# Designing a minibinder against a Neisseria glycosyltransferase

An exposed β-strand edge needs hydrogen-bond partners in precise register, while hydrophobic helix faces need side chains shaped to cover them. This site asks one small protein to supply both, and to accommodate charged residues around the rim. The target is a glycosyltransferase family 25 protein from Neisseria, possibly just one domain of it, and the binder is a 78-residue minibinder built from strands and loops.

Target sequence: MQNHVISLASAAERRAHITDTFGVRGIPFQFFDALMPSEELNRMMAELVPGLAKQHLLSEVEKACFMSHAVLWKL

Starting binder: SNEIIKIDPNGKIIIIEDDDDDKKPLASLVSDGIISYAYQKGDRAIIHIIDENLKPLREFKMKRDKDGKFEPKVKKLN

Structure prediction before any mutation:
Amino acid sequence: MQNHVISLASAAERRAHITDTFGVRGIPFQFFDALMPSEELNRMMAELVPGLAKQHLLSEVEKACFMSHAVLWKL
Amino acid sequence: SNEIIKIDPNGKIIIIEDDDDDKKPLASLVSDGIISYAYQKGDRAIIHIIDENLKPLREFKMKRDKDGKFEPKVKKLN
């Protein structure tokens, strides 16, 4: 089993800290570049999780979070 | 029991033991004030969003349909 950590590609200090922490504990993992709110994300939501855009309980950042998990799970 | 790995906003690893052996861990996320973790149970993926105090905020479930798309269900927990 392989752990994935979803994190912004631009968050270099956070990624370095996660890499160090997982390394100390011997936990293998891969980064996944967190998706961000965008027109591209809107298109991906319509394609992969069509009901997600209609979820008024979710912020745009929360929708991007769910889409990151959905893309990973599709793989 | 399974270990579900969460990462707080500072990158600190939080490991949660779970008695449900049917949960298969999938991913953890840390991004701009959002912490989430996901696992697979049966034919569904369950995603939890939690706050920085580990208080549950959202539960999101996904199930594949015949077209390979996901059907979402969202539950507000607080």

Every structure and binding effect here, however plausible, is computed rather than measured.

At the start, the binder's third strand pairs with target H4 and I6. Its first two strands meet the target helix carrying R14 and F22, and its later strands cover the helix running from target V61 to K74. Mutations always refer to the binder. Each candidate is made from the best design so far, initially the starting binder, and compared with it.

Candidate 1 is L26V+L29M+R44Y. Binder L26 rests on target W73, binder L29 lies against target I6 and C65, and binder R44 only grazes W73. Together, these mutations are predicted to compromise affinity. M29 keeps the leucine's partners and Y44 remains peripheral, but the shorter V26 merely brushes the tryptophan. Binder V30 also loses its backbone hydrogen bond to target I6, so looser packing and weaker strand pairing may both contribute.

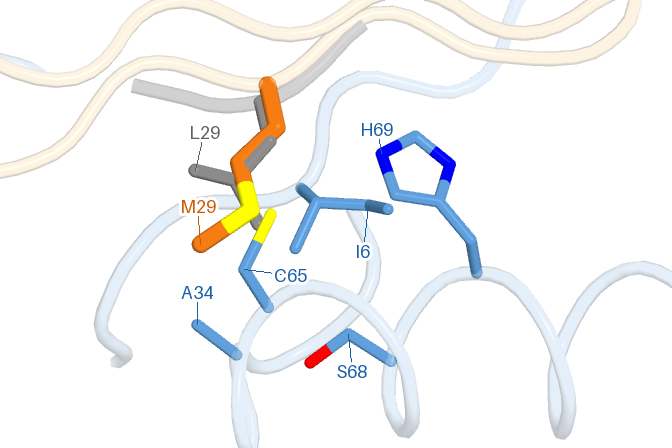
L29M beside target I6, C65 and H69, with the old side chain in gray, the new one in orange and target residues in blue. Only one of the repeated predictions is pictured each time, with dashes for its possible hydrogen bonds; only those that persist from model to model count as bonds in the text.

Candidate 2 is P25M+L29W+F60M+M62A. Binder P25 skims target M1, and binder L29 contacts target I6 and C65. Binder F60 covers target L52 and F66, and binder M62 covers target A70 and W73. As a result of these mutations, predicted affinity decreases. W29 additionally reaches target A34 and S68, but M60 gives up L52, A62 hardly reaches W73, and binder V30 again loses its bond to I6. The tryptophan may be prying the surfaces apart while the smaller residues leave gaps.

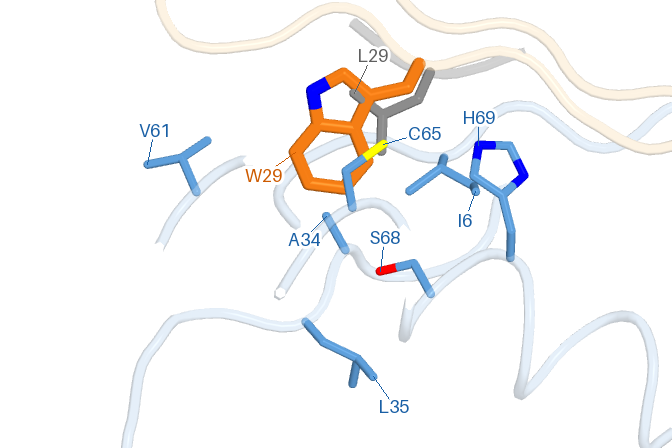
L29W among target I6, A34, C65 and S68.

Candidate 3 is K12L+D43I+I47M+K76R. Binder I47 sits against target F66 and H69. Binder K12 and D43 just brush target H17 and W73, respectively, and binder K76 has no steady partner. The variant's affinity is estimated to be far lower than that of the best design so far. No reliable binding pose emerges. Replacing a rigid, branched isoleucine with flexible methionine could disturb the central packing, though the peripheral mutations might instead affect the fold.

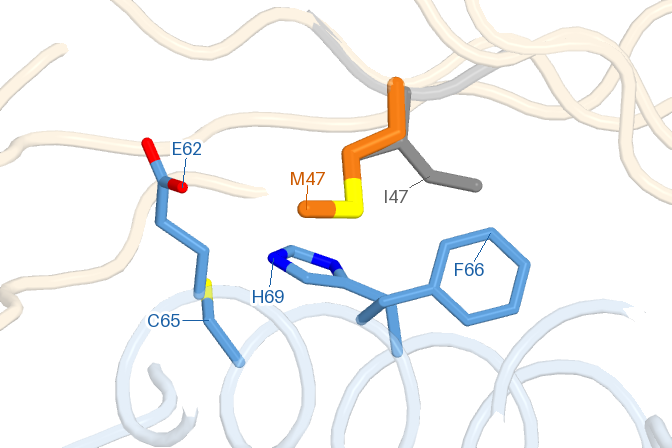
I47M near target E62, C65, F66 and H69.

Candidate 4 is L26K+R44K+R64Q+K69R. Binder L26, R44 and R64 surround target W73, with R44 scarcely touching it and R64 both lying against it and hydrogen-bonding to its backbone. Binder K69 touches target P50. This variant should bind much less tightly than the best design so far. The complex has no dependable geometry, perhaps because lysine brings charge to a hydrophobic contact while glutamine lacks arginine's reach.

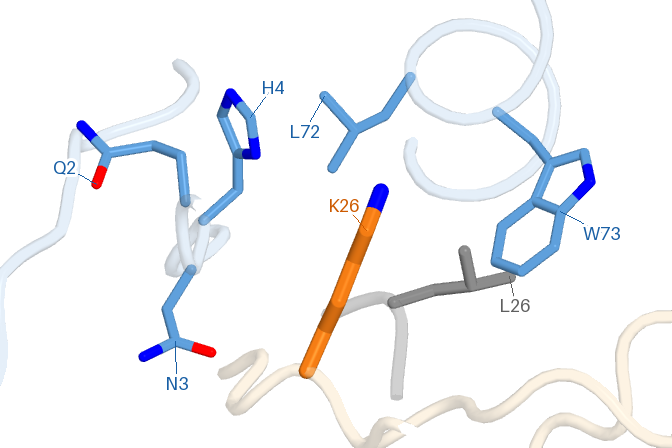
L26K beside target H4, L72 and W73.

Candidate 5 is G11D+I13P+Q40E+V74I. Binder G11 lightly touches target H17, I18 and T21, and binder I13 contacts target T21, F22 and R25. Binder Q40 hydrogen-bonds to target W73, and binder V74 meets target Q55 and L58. The predicted interface is likely better than that of the best design so far. D11 forms a salt bridge with target R14, a hydrogen bond to H17 and a backbone hydrogen bond to T21. P13 adds target I27 and a backbone hydrogen bond to R25, while E40 and I74 keep their predecessors' partners.

The carboxylate suits its basic neighbor, and proline may steady the local backbone, although neither mutation is tested alone. All four are carried forward.

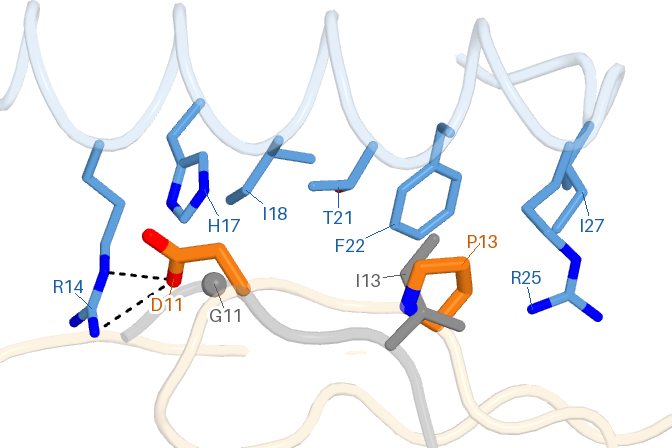
G11D and I13P along target R14, H17, T21, F22 and R25.

Candidate 6 is P13I+S36M+R58L. Binder P13 nestles against target T21, F22 and I27, and binder S36 hydrogen-bonds to target H69. Binder R58 forms a salt bridge with target E62 and a hydrogen bond to the backbone of target L57. These mutations are predicted to compromise affinity severely. The binder finds no convincing placement. Neither methionine nor leucine can reproduce the polar interactions it replaces, which may leave target groups without partners.

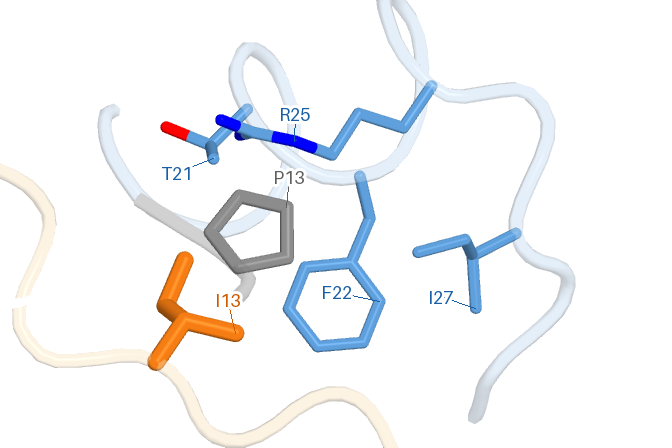
P13I beside target T21, F22, R25 and I27.

Candidate 7 is P13I+S31I+E40Q+I74V, which restores three starting residues but keeps binder D11. Binder P13 contacts the helix around target F22, and binder S31 skims target L8, R14 and A34. Binder E40 bonds to target W73, and binder I74 meets target Q55 and L58. With these mutations, expected affinity falls. Q40 and V74 keep the same partners and I31 settles against L8 and A34, but I13 retains only F22. Binder I7 also loses target V5 and F22, suggesting that proline helps seat this whole edge.

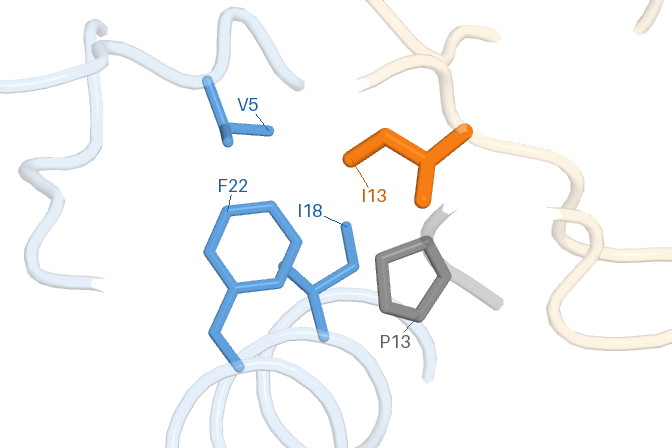
P13I near target V5, I18 and F22, with the old binder laid onto the new pose.

Candidate 8 is I34V+M62L+K76L. Binder I34 contacts target V61, E62 and C65, binder M62 spans target F66, A70 and W73, and binder K76 has no consistent contact. Affinity is estimated to be far below that of the best design so far. L62 keeps the methionine's partners and L76 picks up target L57, but V34 only grazes C65. Binder D11 also loses its hydrogen bonds to target H17 and T21. Removing one methyl group may loosen the packing enough to affect distant contacts.

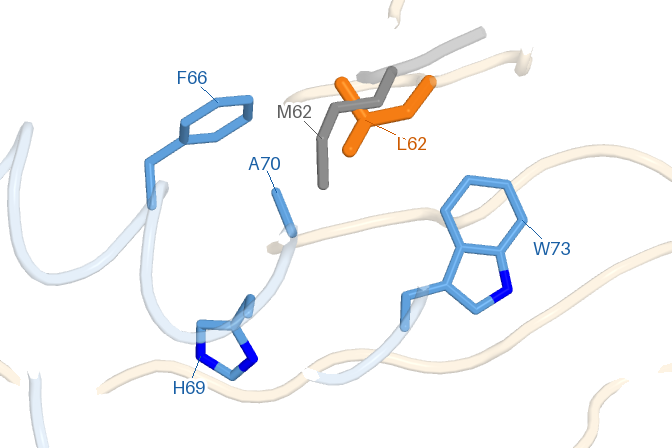
M62L against target F66, H69, A70 and W73.

Candidate 9 is A27V+R44I+M62F. Binder A27 fits against target H4 and I6, binder R44 brushes target W73, and binder M62 lies across target F66, A70 and W73. The variant should bind far more weakly than the best design so far. Its position on the target is unresolved. Crowding is a plausible cause, since valine adds branching beside the paired strands and phenylalanine cannot bend as methionine does.

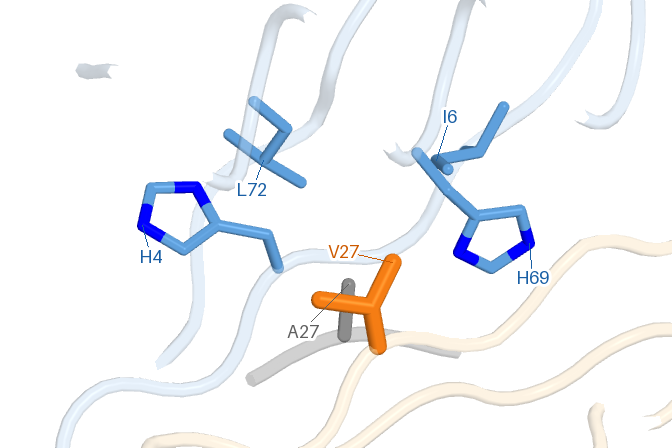
A27V beside target H4, I6, H69 and L72.

Candidate 10 is D11E+F60K+R64L+K69H. Binder D11 engages target R14 and H17, and binder F60 covers target L58 and F66. Binder R64 and K69 hydrogen-bond to the backbones of target W73 and E47, respectively. The modelled interface is likely much worse than that of the best design so far. No trustworthy pose results. Glutamate preserves charge but changes reach, lysine puts charge on a hydrophobic patch, and leucine has no side-chain donor. Any of these could matter.

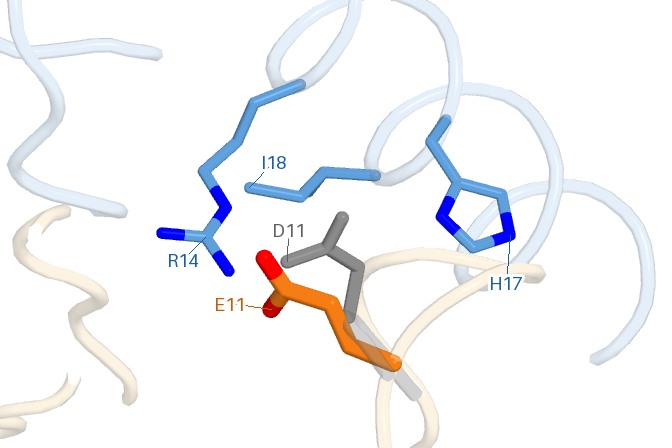
D11E near target R14, H17 and I18, with the variant laid onto the earlier design's pose.

Candidate 11 is L29F+I34V+A45G+F70N. Binder L29 and I34 flank target C65, and binder A45 touches target W73. Binder F70 sits among target L48, V49, A70, W73 and K74, pairing its backbone with L48. These mutations are predicted to weaken binding sharply. The docking arrangement becomes uncertain. Three of them remove hydrophobic surface, and small, polar asparagine seems a particularly poor substitute for a ring enclosed by so many neighbors.

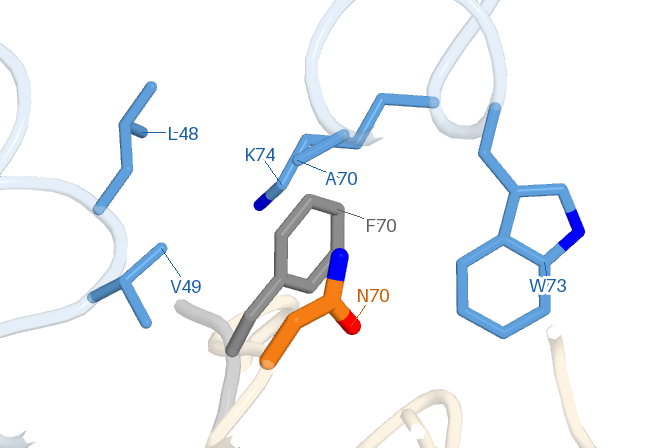
F70N among target L48, V49, A70, W73 and K74.

Candidate 12 is P13L+S28P+A45K. Binder P13 lies by target F22, binder S28 makes backbone hydrogen bonds with target H4 and I6, and binder A45 contacts target W73. As a result of these mutations, predicted affinity drops steeply. No credible complex forms. Proline has no backbone NH to donate, so at position 28 it probably interrupts strand pairing, though the other mutations may share the blame.

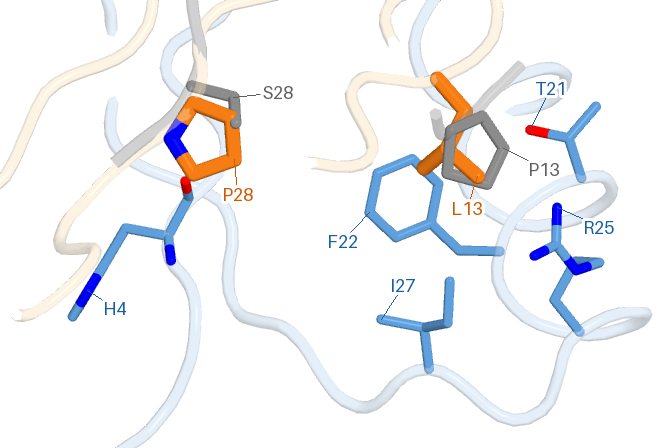
P13L and S28P with target H4, T21, F22 and R25, the variant laid onto the earlier design's pose.

Candidate 13 is A27L+S36T+E40D+R58Q. Binder A27 abuts target H4 and I6, while binder S36, E40 and R58 make polar contacts with target H69, W73 and E62, respectively. Estimated affinity is much lower than that of the best design so far. The binder again lacks a well-defined pose. Leucine and threonine may crowd close contacts, aspartate may fall short of its partner, and glutamine cannot form a salt bridge.

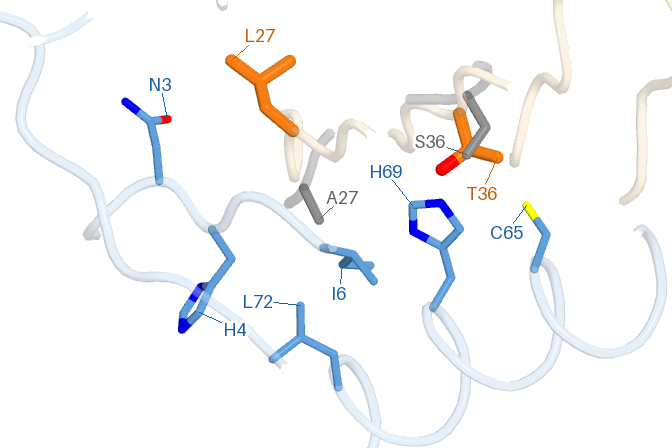
A27L and S36T near target H4, I6 and H69, with the variant laid onto the earlier design's pose.

Candidate 14 is R44D+F60Y+F70L. Binder R44 skims target W73, binder F60 covers target L58 and F66, and binder F70 fills the space between target L48, V49, A70, W73 and K74. This variant should bind considerably less tightly than the best design so far. D44 stays marginal and Y60 keeps both partners. L70 preserves the backbone bond to L48 but stops packing against L48 and K74. An underfilled pocket may contribute, although these modest contact changes do not fully explain so large a drop.

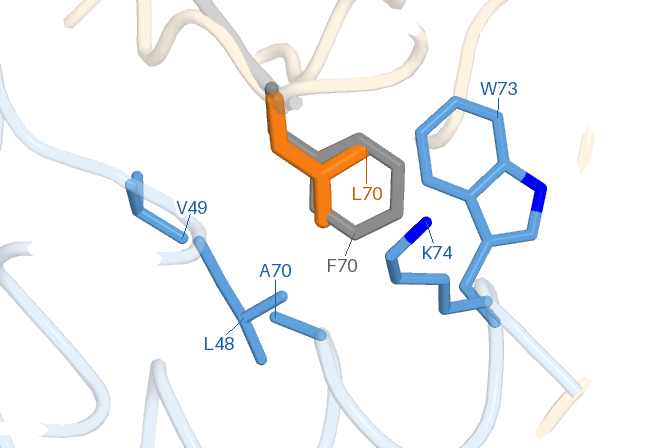
F70L among target L48, V49, A70, W73 and K74.

Candidate 15 is L26F+S28A+A45L. Binder L26 and A45 both touch target W73, and binder S28 pairs through its backbone with target H4 and I6. The predicted interface is likely better than that of the best design so far. F26 covers target L72 as well as W73 and gains a backbone hydrogen bond with H4. A28 maintains the pairing, which needs no side-chain hydroxyl, and L45 stays against W73. Fuller hydrophobic cover and longer strand pairing plausibly explain the gain, and all three mutations are carried forward.

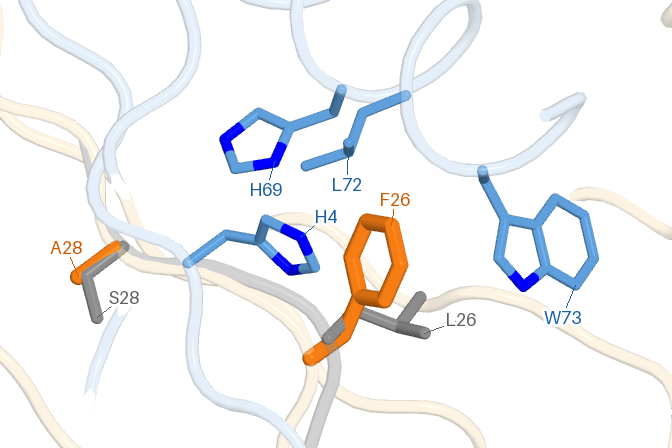
L26F and S28A beside target H4, H69, L72 and W73.

Candidate 16 is P13I+L29A+R64I+I74V. Binder P13 contacts target T21, F22, R25 and I27, and binder L29 contacts target I6, C65 and H69. Binder R64 bonds to the backbone of target W73, and binder I74 touches target L58. These mutations are expected to reduce affinity greatly. I13 loses R25 and I27, A29 reaches only I6, I64 cannot make the hydrogen bond, and V74 leaves L58. Binder D11 also loses its hydrogen bonds, so the damage appears widely spread.

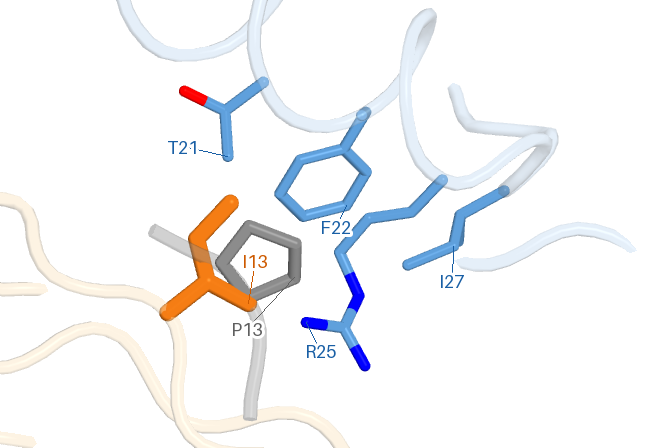
P13I near target T21, F22, R25 and I27.

Candidate 17 is P13I+F26L+L45A+K63R. Binder P13 lies along target T21, F22, R25 and I27. Binder F26 covers target L72 and W73 and pairs with target H4, while binder L45 rests on W73 and binder K63 grazes it. With these mutations, computed affinity decreases greatly. L26 loses L72 and the H4 bond, I13 touches only target I18 and F22, and binder I5 and I7 both come off F22. A45 and R63 keep their predecessors' contact. Retaining binder A28 does not offset these losses.

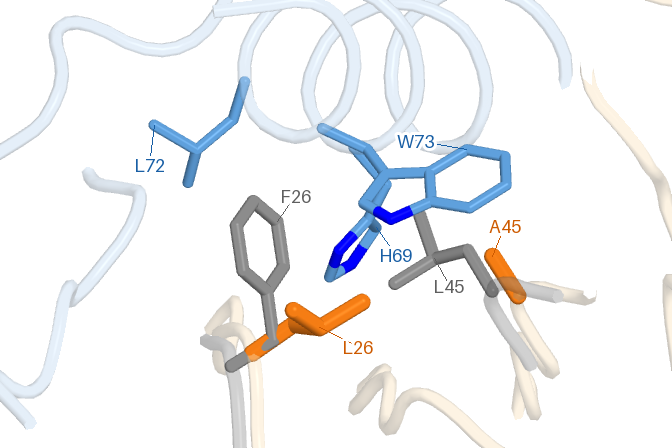
F26L and L45A around target H69, L72 and W73.

Candidate 18 is S31I+I34V+R64M. Binder S31 brushes target L8, R14 and A34, binder I34 contacts target V61, E62 and C65, and binder R64 hydrogen-bonds to target W73. The variant's affinity is estimated to be lower than that of the best design so far. I31 reaches target L8, V61, A64 and C65, but V34 keeps only V61, and M64 packs without a hydrogen bond. The binder shifts, and its I5 and I7 leave target F22. The new contacts seem to come at the expense of the overall fit.

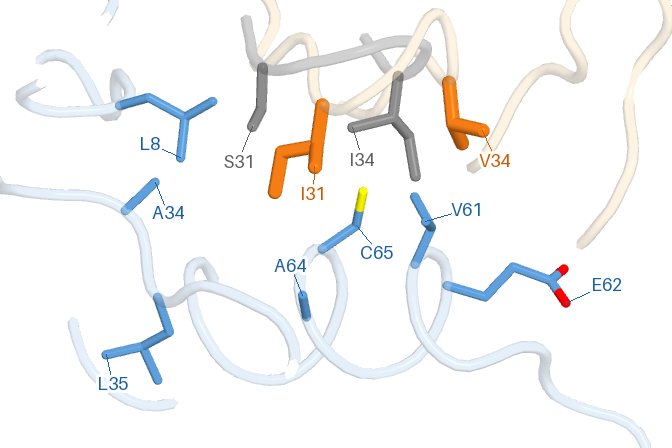
S31I and I34V near target L8, V61, E62, A64 and C65.

Candidate 19 is R58K+K69G+I74H. Binder R58 links target E62 and the backbone of target L57, binder K69 bonds to the backbone of target E47, and binder I74 rests on target L58. This variant should bind much less tightly than the best design so far. No pose can be assigned with confidence. Lysine keeps the charge but may not bridge both partners as arginine does, while glycine removes a donor and histidine makes a hydrophobic contact more polar.

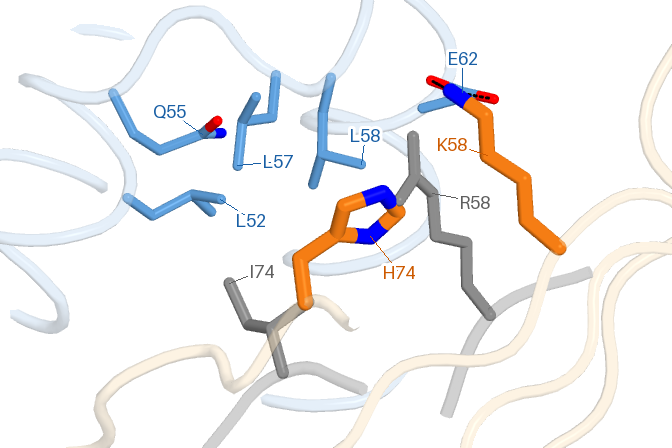
R58K and I74H near target Q55, L57, L58 and E62.

The best design overall is candidate 15, which differs from the start by G11D+I13P+L26F+S28A+Q40E+A45L+V74I. Its interface is modelled with confidence, and it is predicted to bind far better than the starting binder.

Final binder: SNEIIKIDPNDKPIIIEDDDDDKKPFAALVSDGIISYAYEKGDRLIIHIIDENLKPLREFKMKRDKDGKFEPKIKKLN

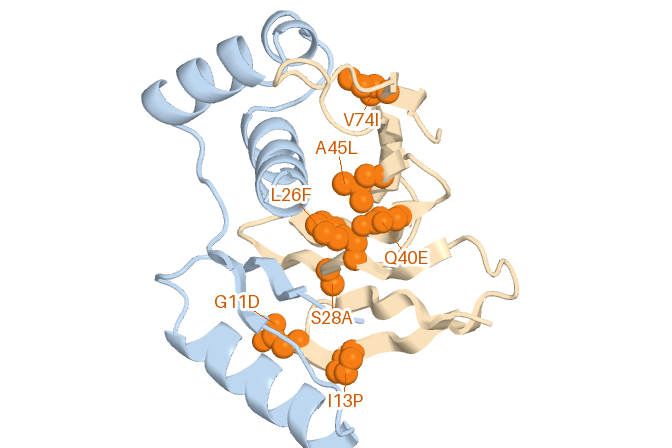
The whole final complex, with the target in pale blue, the binder in pale orange and side chains that differ from the start as orange spheres.

Because the mutations come in groups, the preference at any one position remains an inference. The predictions favor an unbroken binder strand from positions 26 to 30, paired with target H4 and I6. It suits an aromatic ring at 26 to cover target L72 and W73, a small residue at 27, an available backbone NH at 28, and leucine at 29, where both larger and smaller replacements accompany losses.

Along the target's V61 to K74 helix, the predictions favor close hydrophobic packing from binder I34, L45, I47, I49, F60, M62 and F70. Polar side chains belong where they have specific partners: binder D11 with target R14 and H17, binder S36 with target H69, binder R58 with target E62, and binder E40 and R64 with target W73. Binder P13 is favored beside target F22 and R25.

The changes to avoid, on these predictions, are proline at binder position 28, extra bulk at 27, shrinking 34 or 70, charge at 26 or 60, and replacing the arginines at 58 and 64, even with residues that look chemically similar.